Nanobody substitutions against a BLUF domain-containing protein

The target, a BLUF domain-containing protein from Gammaproteobacteria: MPTPASEKQFGNSSEILISKTYLSRAVRPFIEEDLESLLVNCRENNAKVNVTGALLHHNDYFMQLLEGTSVEVEAVYARIAADPRHEVMSILFEDEISARFFPDWSMGYRAANMIPSKALNQVYESAKFDSKRFPINDFLMMFSDDK

The starting binder, a 126-residue nanobody: QVQLQESGGGLVQAGGSLRLSCAASGSISRILLMGWYRQAPGKEREFVAGIINNGNTNYADSVKGRFTISRDNAKNTVYLQMNSLKPEDTAVYYCAVFRIEPLSPKPEYFSIKNYWGQGTQVTVSS

The predicted pose of the binder on its target:
């Protein structure tokens, strides 16, 4: 008998986990309704294919981290990158990982309106010089509640 | 929630080595990153080295090749092996932990909270 039509194997195969982190810029400012719709859609689509991650949002910039198998992460990324409401600026990190960064979350969300655009540009420029190492520590400090 | 206990600082001659340790206890779930920052007199606190929960490490350019960060997950302890120390490495070294804090009632919205140790002095004499 074939397996049930929707059976999927999650997290228990020999498949390699990857993480893909990218920076994008909104074509025009998102209104609150657009953002809410984006988050709902991302969470539904990610959950279907065991993709986890987070969306960090500063003014017109989005930084998104996706985790999962290579096939599923690339499919999710391709759909998101094709959204005409934003333009991908850079791939900041794309490599194998040994464990998920956000294992409990189809799409976590954090906004930080106090991050200056200059600081975000410095994160981008750092990633260009060391494309295999995303400066996650400096980045997380910018989104931290404690100073 | 998260308590950090640092050890391993001290006085060492240039070219020498030190190993810093930082043990995390308390609410240790959802730790994204453990790492080290330092602050020399009259300077801003700067990043030194970090290790994230997926195993990736990052280093400041000034310490690459000389410092190695590692983690013992069973002990929730991060280590900083500092080799080929220079007088410029003199600073107070702080352990830092970044933890995801889900927001109530919308837990998919999160904040990131830092926890800092009290610091340990490293002094490198010429």
């Amino acid at each position: 008998m074939p397996t049930p039509a929707s059976e999927k194997q999650f997290g228990n195969s020999s498949e390699i986990l990857i993480s893909k982190t990218y920076l994008s810029r909104a074509v025009r400012p998102f209104i609150e309704e657009d953002l809410e719709s984006l988050l709902v859609n991302c969470r539904e689509n990610n959950a279907k294919v065991n993709v986890t991650g987070a969306l960090l949002h500063h003014n017109d910039y989005f930084m998104q981290l996706l985790e999962g198998t290579s096939v599923e992460v690339e499919a999710v990324y391709a759909r998101i990158a094709a959204d005409p409401r934003h333009e991908v600026m850079s791939i900041l990190f794309e490599d194998e990982i040994s464990a998920r960064f956000f294992p409990d979350w189809s799409m976590g969300y954090r906004a930080a309106n106090m991050i200056p655009s200059k600081a975000l540009n410095q994160v981008y420029e750092s990633a260009k010089f060391d494309s295999k190492r995303f400066p996650i520590n400096d980045f997380l400090m910018m989104f931290s509640d404690d100073k | 929630q998260v308590q950090l206990q640092e050890s391993g600082g001290g006085l060492v001659q240039a070219g020498g080595s030190l190993r810093l340790s930082c043990a995390a206890s308390g609410s240790i779930s959802r730790i994204l990153l453990m790492g080290w920052y330092r602050q020399a007199p009259g300077k801003e606190r700067e990043f030194v080295a970090g290790i994230i929960n997926n195993g990736n490490t990052n280093y400041a350019d000034s310490v690459k090749g000389r410092f190695t960060i590692s983690r013992d997950n069973a002990k929730n302890t991060v280590y900083l092996q500092m080799n080929s120390l220079k007088p410029e490495d003199t600073a107070v070294y702080y352990c830092a932990v970044f933890r995801i804090e889900p927001l109530s009632p919308k837990p998919e919205y999160f904040s990131i909270k830092n926890y800092w140790g009290q610091g340990t002095q490293v002094t490198v004499s010429s």

The site spanned strands, loops and helices of the target. The binder's CDR3 loop paired its backbone with the target's strand at Tyr109 and with the loop at Asp145. CDR1, CDR2 and the framework spread over target Phe93, Phe101 and the helix carrying Ile136, Asn137, Leu140 and Met141. Numbering is sequential along each chain, without an antibody scheme.

All structures and changes in binding described here were computed, and none was measured. Each trial altered the baseline, the best design up to that point.

Trial 1. Phe98→Met/Phe110→Tyr changed two CDR3 rings. Phe98 had rested on target Leu140 and Met141, while Phe110 sat among target Ala54, Leu56, Phe102, Trp105 and the Gly108–Arg110 strand. The calculation strongly disfavored the pair, and the binder could not be placed reliably. A hydroxyl may be hard to bury in that largely hydrophobic pocket, though methionine could share the blame.

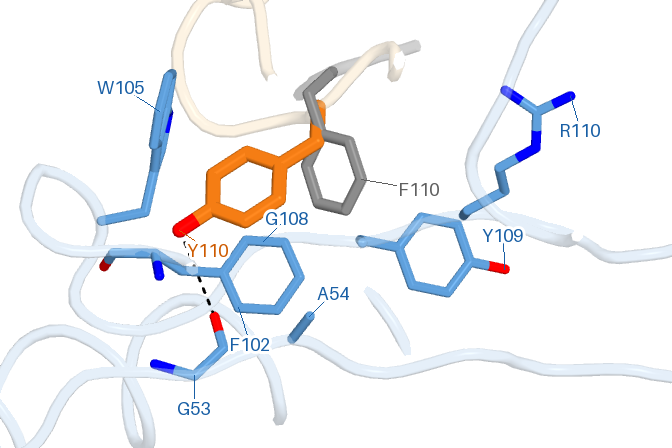
Binder Phe110→Tyr near target Ala54, Phe102 and Trp105, with the old side chain gray, the new one orange and target residues blue. These views use one predicted model apiece and draw its polar contacts as dashes; the text follows the consensus of the predictions, so the two can differ.

Trial 2. Phe98→Gly/Ser111→Thr removed the ring lying on target Leu140 and Met141 and branched a side chain that hydrogen-bonded to target Asp145. The variant ranked worse, with an uncertain binding mode. Threonine retains a hydroxyl, so the lost hydrophobic cover at 98 seemed the likelier cause.

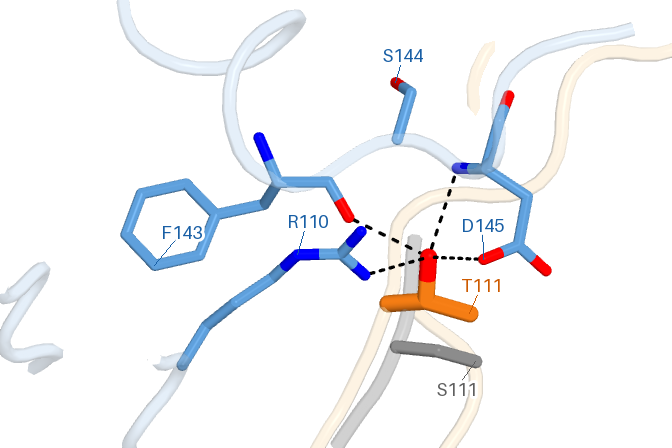
Binder Ser111→Thr beside target Arg110, Ser144 and Asp145.

Trial 3. Asn58→Lys/Phe110→Tyr combined the pocket tyrosine with a change in CDR2, where Asn58 had grazed target Ile136 and Asn137. Predicted affinity fell sharply, and no dependable complex emerged. Tyr110 had now fared badly with different partners, which cast suspicion on its hydroxyl without isolating it.

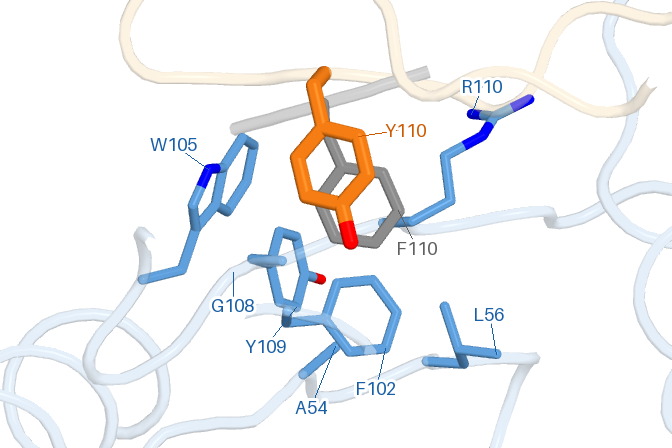
Binder Phe110→Tyr, overlaid on the baseline pose, among target Ala54, Leu56, Phe102 and Trp105.

Trial 4. Gly50→Glu/Asn58→Trp enlarged two CDR2 residues, both in light contact with target Asn137, and Asn58 also with Ile136. This design ranked far worse, and its position on the target was unresolved. There may have been too little room against the helix for a charged side chain, a bulky ring, or both.

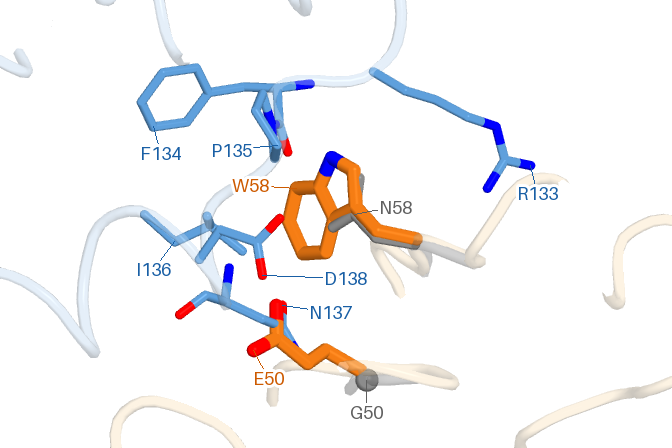
Binder Gly50→Glu/Asn58→Trp, overlaid on the baseline pose, near target Ile136 and Asn137.

Trial 5. Glu108→Gln/Tyr109→Glu/Ser111→Asp rewrote the CDR3 stretch along the target's strand. Glu108 had touched target Arg43 and paired its backbone with target Tyr109; the binder's own Tyr109 lay against that same tyrosine, and Ser111 bonded to target Asp145. The combination was disfavored by the calculation and yielded no trustworthy structure. One plausible cost was repulsion between the new Asp111 and target Asp145.

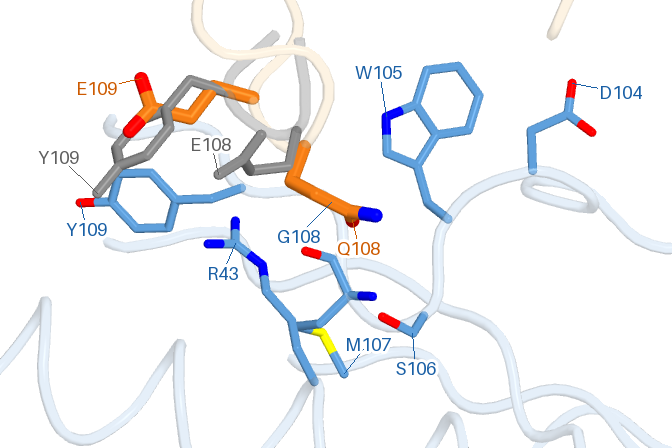
Binder Glu108→Gln/Tyr109→Glu near target Arg43, Trp105 and Tyr109.

Trial 6. Phe98→Tyr/Phe110→Val altered the ring over target Leu140 and Met141 and the ring in the pocket by target Trp105. Predicted affinity dropped steeply, leaving the pose in doubt. Valine probably underfilled the pocket, while tyrosine brought a polar group to a greasy patch.

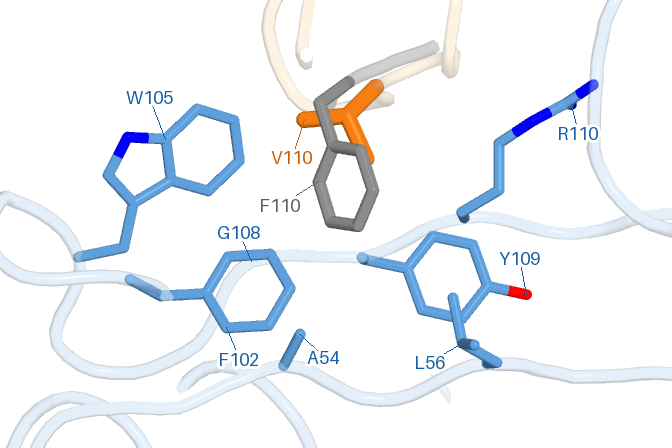
Binder Phe110→Val, overlaid on the baseline pose, among target Ala54, Leu56, Phe102 and Trp105.

Trial 7. Tyr59→Leu/Ser111→Pro changed a CDR2 residue with no persistent target contact, along with the serine bonded to target Asp145. The result ranked far worse, and the model settled on no convincing arrangement. Proline lacks the hydroxyl and restricts the backbone, so it may have disturbed the pairing made by its neighbors, binder residues 110 and 112.

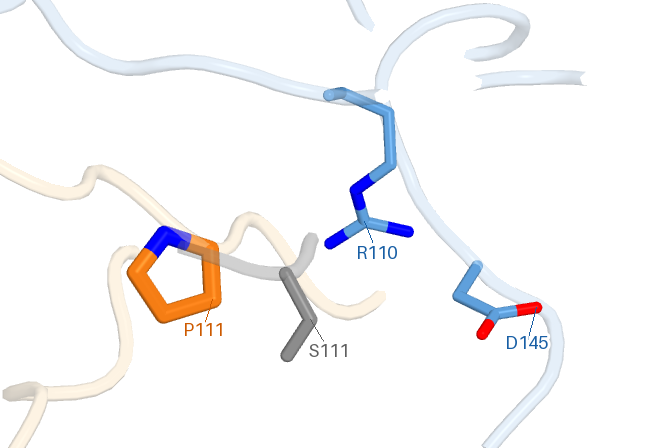
Binder Ser111→Pro beside target Arg110 and Asp145.

Trial 8. Glu108→Gln/Tyr109→Glu revisited the residues touching target Arg43 and Tyr109, this time leaving Ser111 alone. Predicted affinity rose, and the pair entered the baseline. Gln108 kept the strand pairing and added a hydrogen bond from its backbone to target Arg43, while Glu109 only brushed target Trp105 and Tyr109. The extra bond may have helped, though neither substitution was tested alone. The comparison with trial 5 did isolate Ser111→Asp as harmful in this setting.

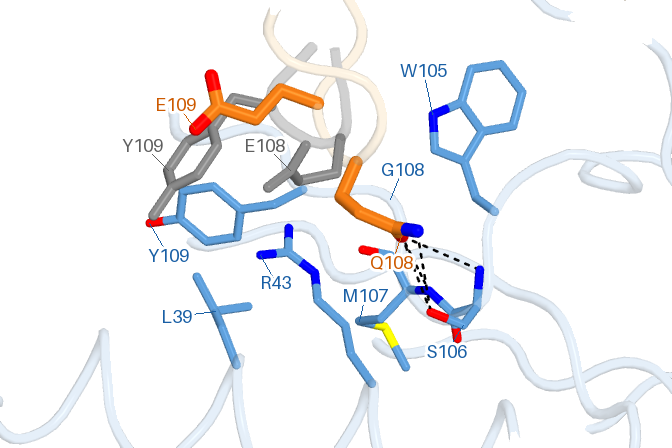
Binder Glu108→Gln/Tyr109→Glu with target Arg43, Trp105, Ser106 and Tyr109.

Trial 9. Leu33→Tyr/Pro105→Arg/Ser111→Arg reached into CDR1 and CDR3. In this baseline Leu33 touched target Asn137, Pro105 had no lasting contact, and Ser111 merely skimmed target Arg110 and Asp145. The calculation favored the variant, and all three substitutions were carried forward. Tyr33 covered target Leu140 as well as Asn137, Arg111 formed a salt bridge with target Asp145, and Arg105 stayed off the interface. Binder Trp116 also met target Met141. Charge pairing and broader helix coverage were both plausible contributors.

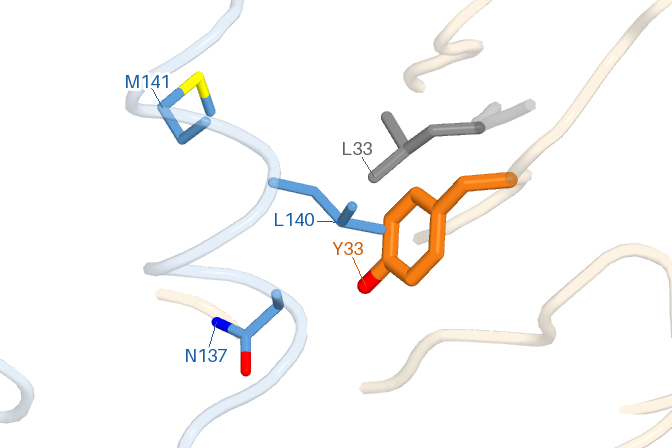
Binder Leu33→Tyr against target Asn137, Leu140 and Met141.

Trial 10. Tyr33→Ser/Arg111→Glu/Ile112→Gln replaced the ring on target Asn137 and Leu140, the partner of target Asp145, and an isoleucine that touched target Phe143 and paired its backbone with Asp145. The design ranked far below the baseline and could not be positioned with confidence. Reversing the charge at 111 probably hurt, but hydrophobic surface was removed at both other positions too.

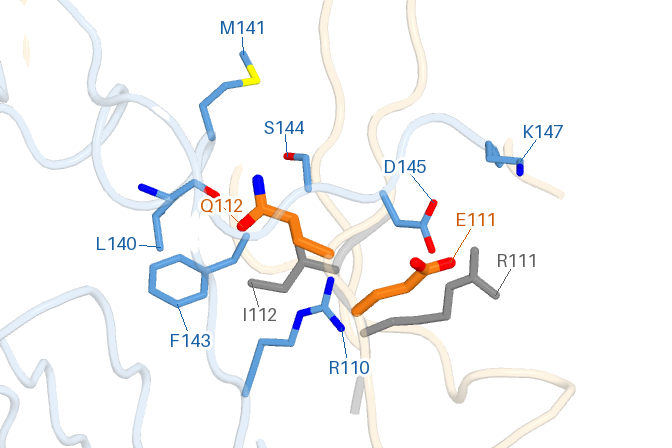
Binder Arg111→Glu/Ile112→Gln, overlaid on the baseline pose, near target Phe143, Ser144 and Asp145.

Trial 11. Tyr33→Leu/Arg111→Asp restored the original residue over the target's Asn137 and Leu140 and put an acid in place of the arginine bridging to target Asp145. Predicted affinity fell a long way, with no reliable pose. Since earlier baselines had tolerated Leu33, the acid was the stronger suspect, in line with trials 5 and 10.

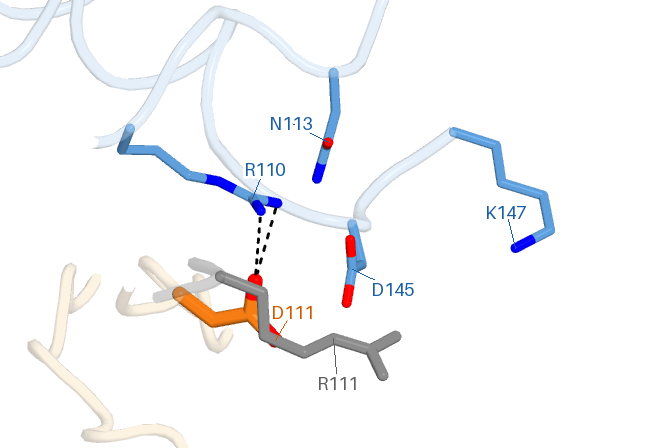
Binder Arg111→Asp near target Arg110, Asp145 and Lys147.

Trial 12. Asn54→Asp/Asn114→Thr changed a CDR2 residue at the edge of target Phe93 and a CDR3 residue resting on target Ser144. The pair was heavily disfavored by the calculation. Asp54 still grazed Phe93, but Thr114 only skimmed target Ser144 and Asp145. Binder Asn56 lost target Phe93, and binder Trp116 lost target Met141. Loosening at both ends of the interface may have accounted for the decline.

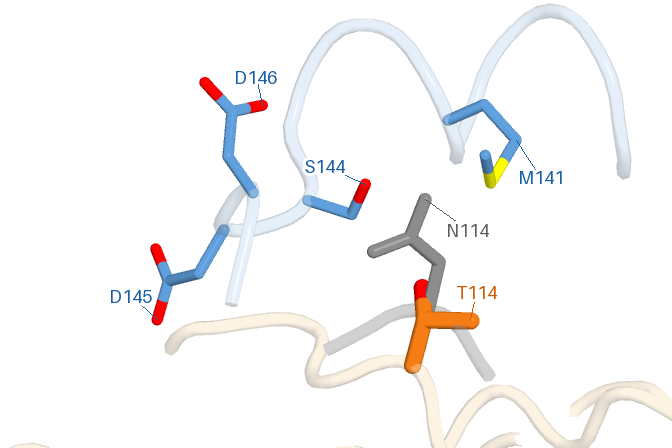
Binder Asn114→Thr beside target Ser144, Asp145 and Asp146.

Trial 13. Arg30→Gly/Asn54→Gln altered two peripheral residues, in faint contact with target Phe101 and Phe93, respectively. The variant ranked far better and became the baseline. Gly30 stayed near Phe101, and Gln54 lightly touched target Ser19, Thr21, Leu65 and Asp95. Elsewhere, binder Asp61 gained a salt bridge to target Arg133, although binder Lys64 also approached that positive charge. Binder Gln108 settled against target Trp105, while binder Pro107 lost a backbone hydrogen bond to it and Glu109 lost its packing with target Tyr109. The light local contacts did not explain so large a gain; a subtle reseating of the binder might have.

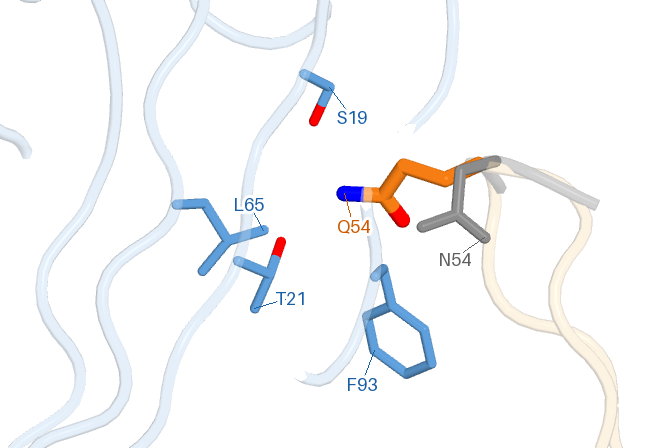
Binder Asn54→Gln near target Ser19, Thr21, Leu65 and Phe93.

Trial 14. Asn56→Met/Phe98→Ile/Pro107→Tyr replaced residues lying on target Phe93, on target Leu140 and Met141, and loosely beside target Arg43, respectively. Predicted affinity declined sharply. Met56 moved to target Leu92 and Ile136, Ile98 kept both helix partners, and Tyr107 found no stable contact. New contacts appeared, including a hydrogen bond from binder Tyr37 to target Asn137, but binder Asn58 lost its bond to that residue and binder Ile100 left target Phe101. Isoleucine may have covered the helix less well than a ring, though the contacts singled out no cause.

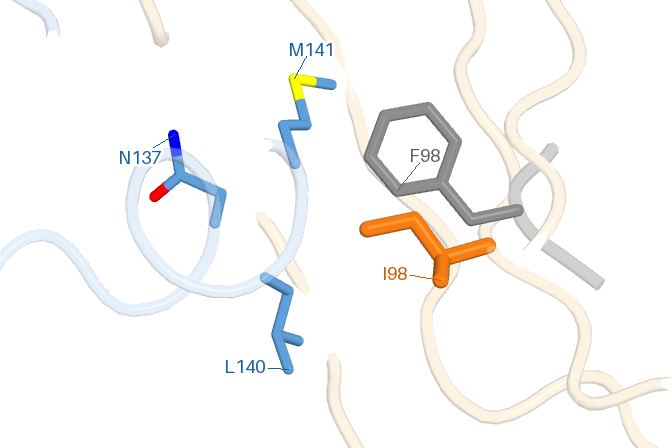
Binder Phe98→Ile against target Asn137, Leu140 and Met141.

Trial 15. Gly30→Tyr/Phe98→Lys/Phe110→His changed the glycine near target Phe101, the ring on target Leu140 and Met141, and the ring in the pocket beside target Trp105. The calculation disfavored this by a wide margin and left the complex ill defined. A charge on the hydrophobic helix face and a smaller, polar ring in the pocket were both likely liabilities.

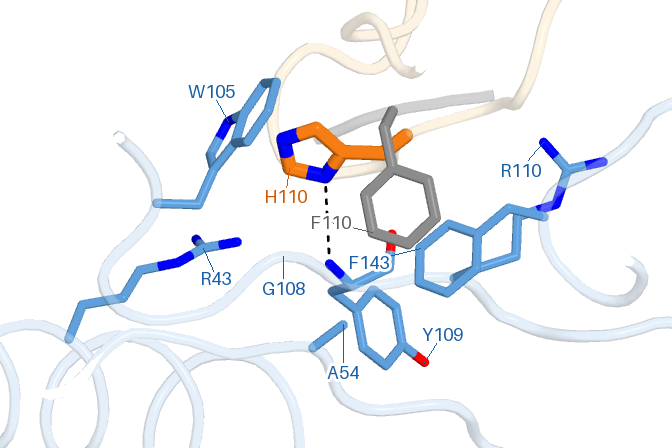
Binder Phe110→His among target Ala54, Trp105, Tyr109 and Arg110.

Trial 16. Gln108→Phe/Ile112→Leu altered two residues whose backbones paired with the target. Gln108 had also hydrogen-bonded to target Arg43, to Ser106, and to the backbone of Ser106 and Met107; Ile112 touched target Phe143 and Ser144. The design ranked much worse. Phe108 retained the strand pairing and touched Arg43 and Met107, but lost the other hydrogen bonds. Leu112 lay against target Leu140 and Phe143 without its backbone bond to Asp145. Hydrophobic contact apparently could not repay the missing polar bonds.

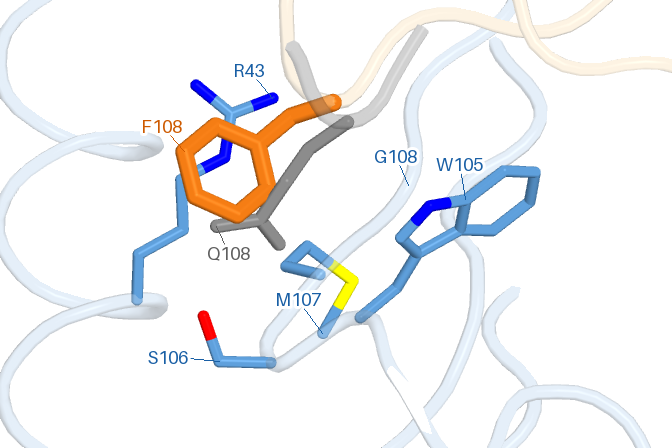
Binder Gln108→Phe near target Arg43, Trp105, Ser106 and Met107.

Trial 17. Gly30→Asp/Ile52→Asp introduced acids where the binder had grazed target Phe101 and rested on target Phe93 and Ile136. Predicted affinity fell greatly, and the binder shifted. Asp30 reached target Pro103 and came close to the like-charged Asp104, while Asp52 moved to target Asn137. Binder Tyr33 exchanged target Asn137 and Leu140 for Met141, and binder Phe47 also left Asn137. Charge repulsion and the loss of a hydrophobic support probably combined to unseat the binder.

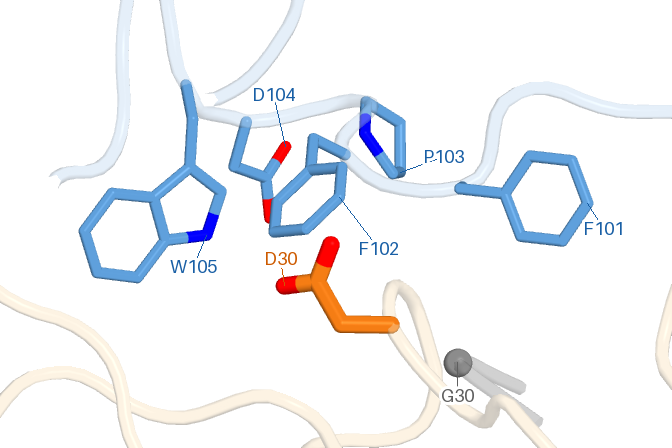
Binder Gly30→Asp near target Phe101, Pro103 and Asp104.

The best design overall was the one from trial 13. It carried Arg30→Gly/Leu33→Tyr/Asn54→Gln/Pro105→Arg/Glu108→Gln/Tyr109→Glu/Ser111→Arg, ranked far better than the start, and had a confidently predicted interface.

Its sequence: QVQLQESGGGLVQAGGSLRLSCAASGSISGILYMGWYRQAPGKEREFVAGIINQGNTNYADSVKGRFTISRDNAKNTVYLQMNSLKPEDTAVYYCAVFRIEPLSRKPQEFRIKNYWGQGTQVTVSS

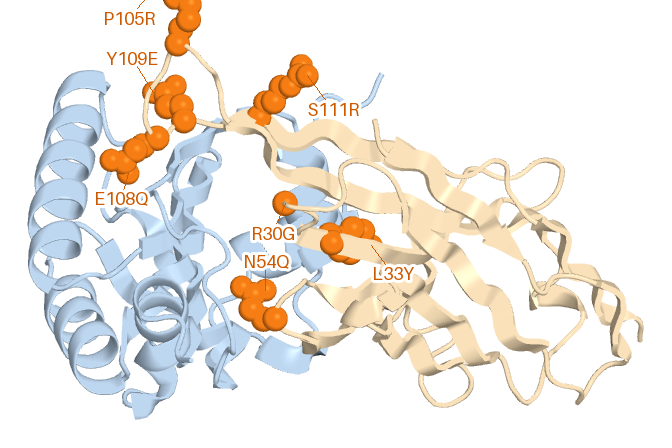
The whole final complex, with the target pale blue, the binder pale orange and side chains that differ from the start as orange spheres.

Because substitutions came in groups, most lessons about single positions remained inferences. The predictions favored a hydrophobic center: binder Phe110 in the pocket lined by target Ala54, Leu56 and Trp105, Phe98 over target Leu140 and Met141, and Ile52 against target Phe93 and Ile136. Every variant that replaced one of these ranked worse. Tyr33 added cover on target Asn137 and Leu140.

Around that center, the predictions favored matched polar groups: Gln108 bonding to the target's Ser106 and Met107, Arg111 facing target Asp145, Asp61 facing target Arg133, and Asn58 and Asn114 bonding to target Asn137 and Ser144. They also favored preserving the backbone pairing at binder positions 108, 110 and 112, and the combination of glycine at 30 with glutamine at 54. The choices to avoid, by the same calculations, were an acid or proline at 111, acids at 30 and 52, bulk at 50 and 58, and smaller or more polar replacements for either central phenylalanine.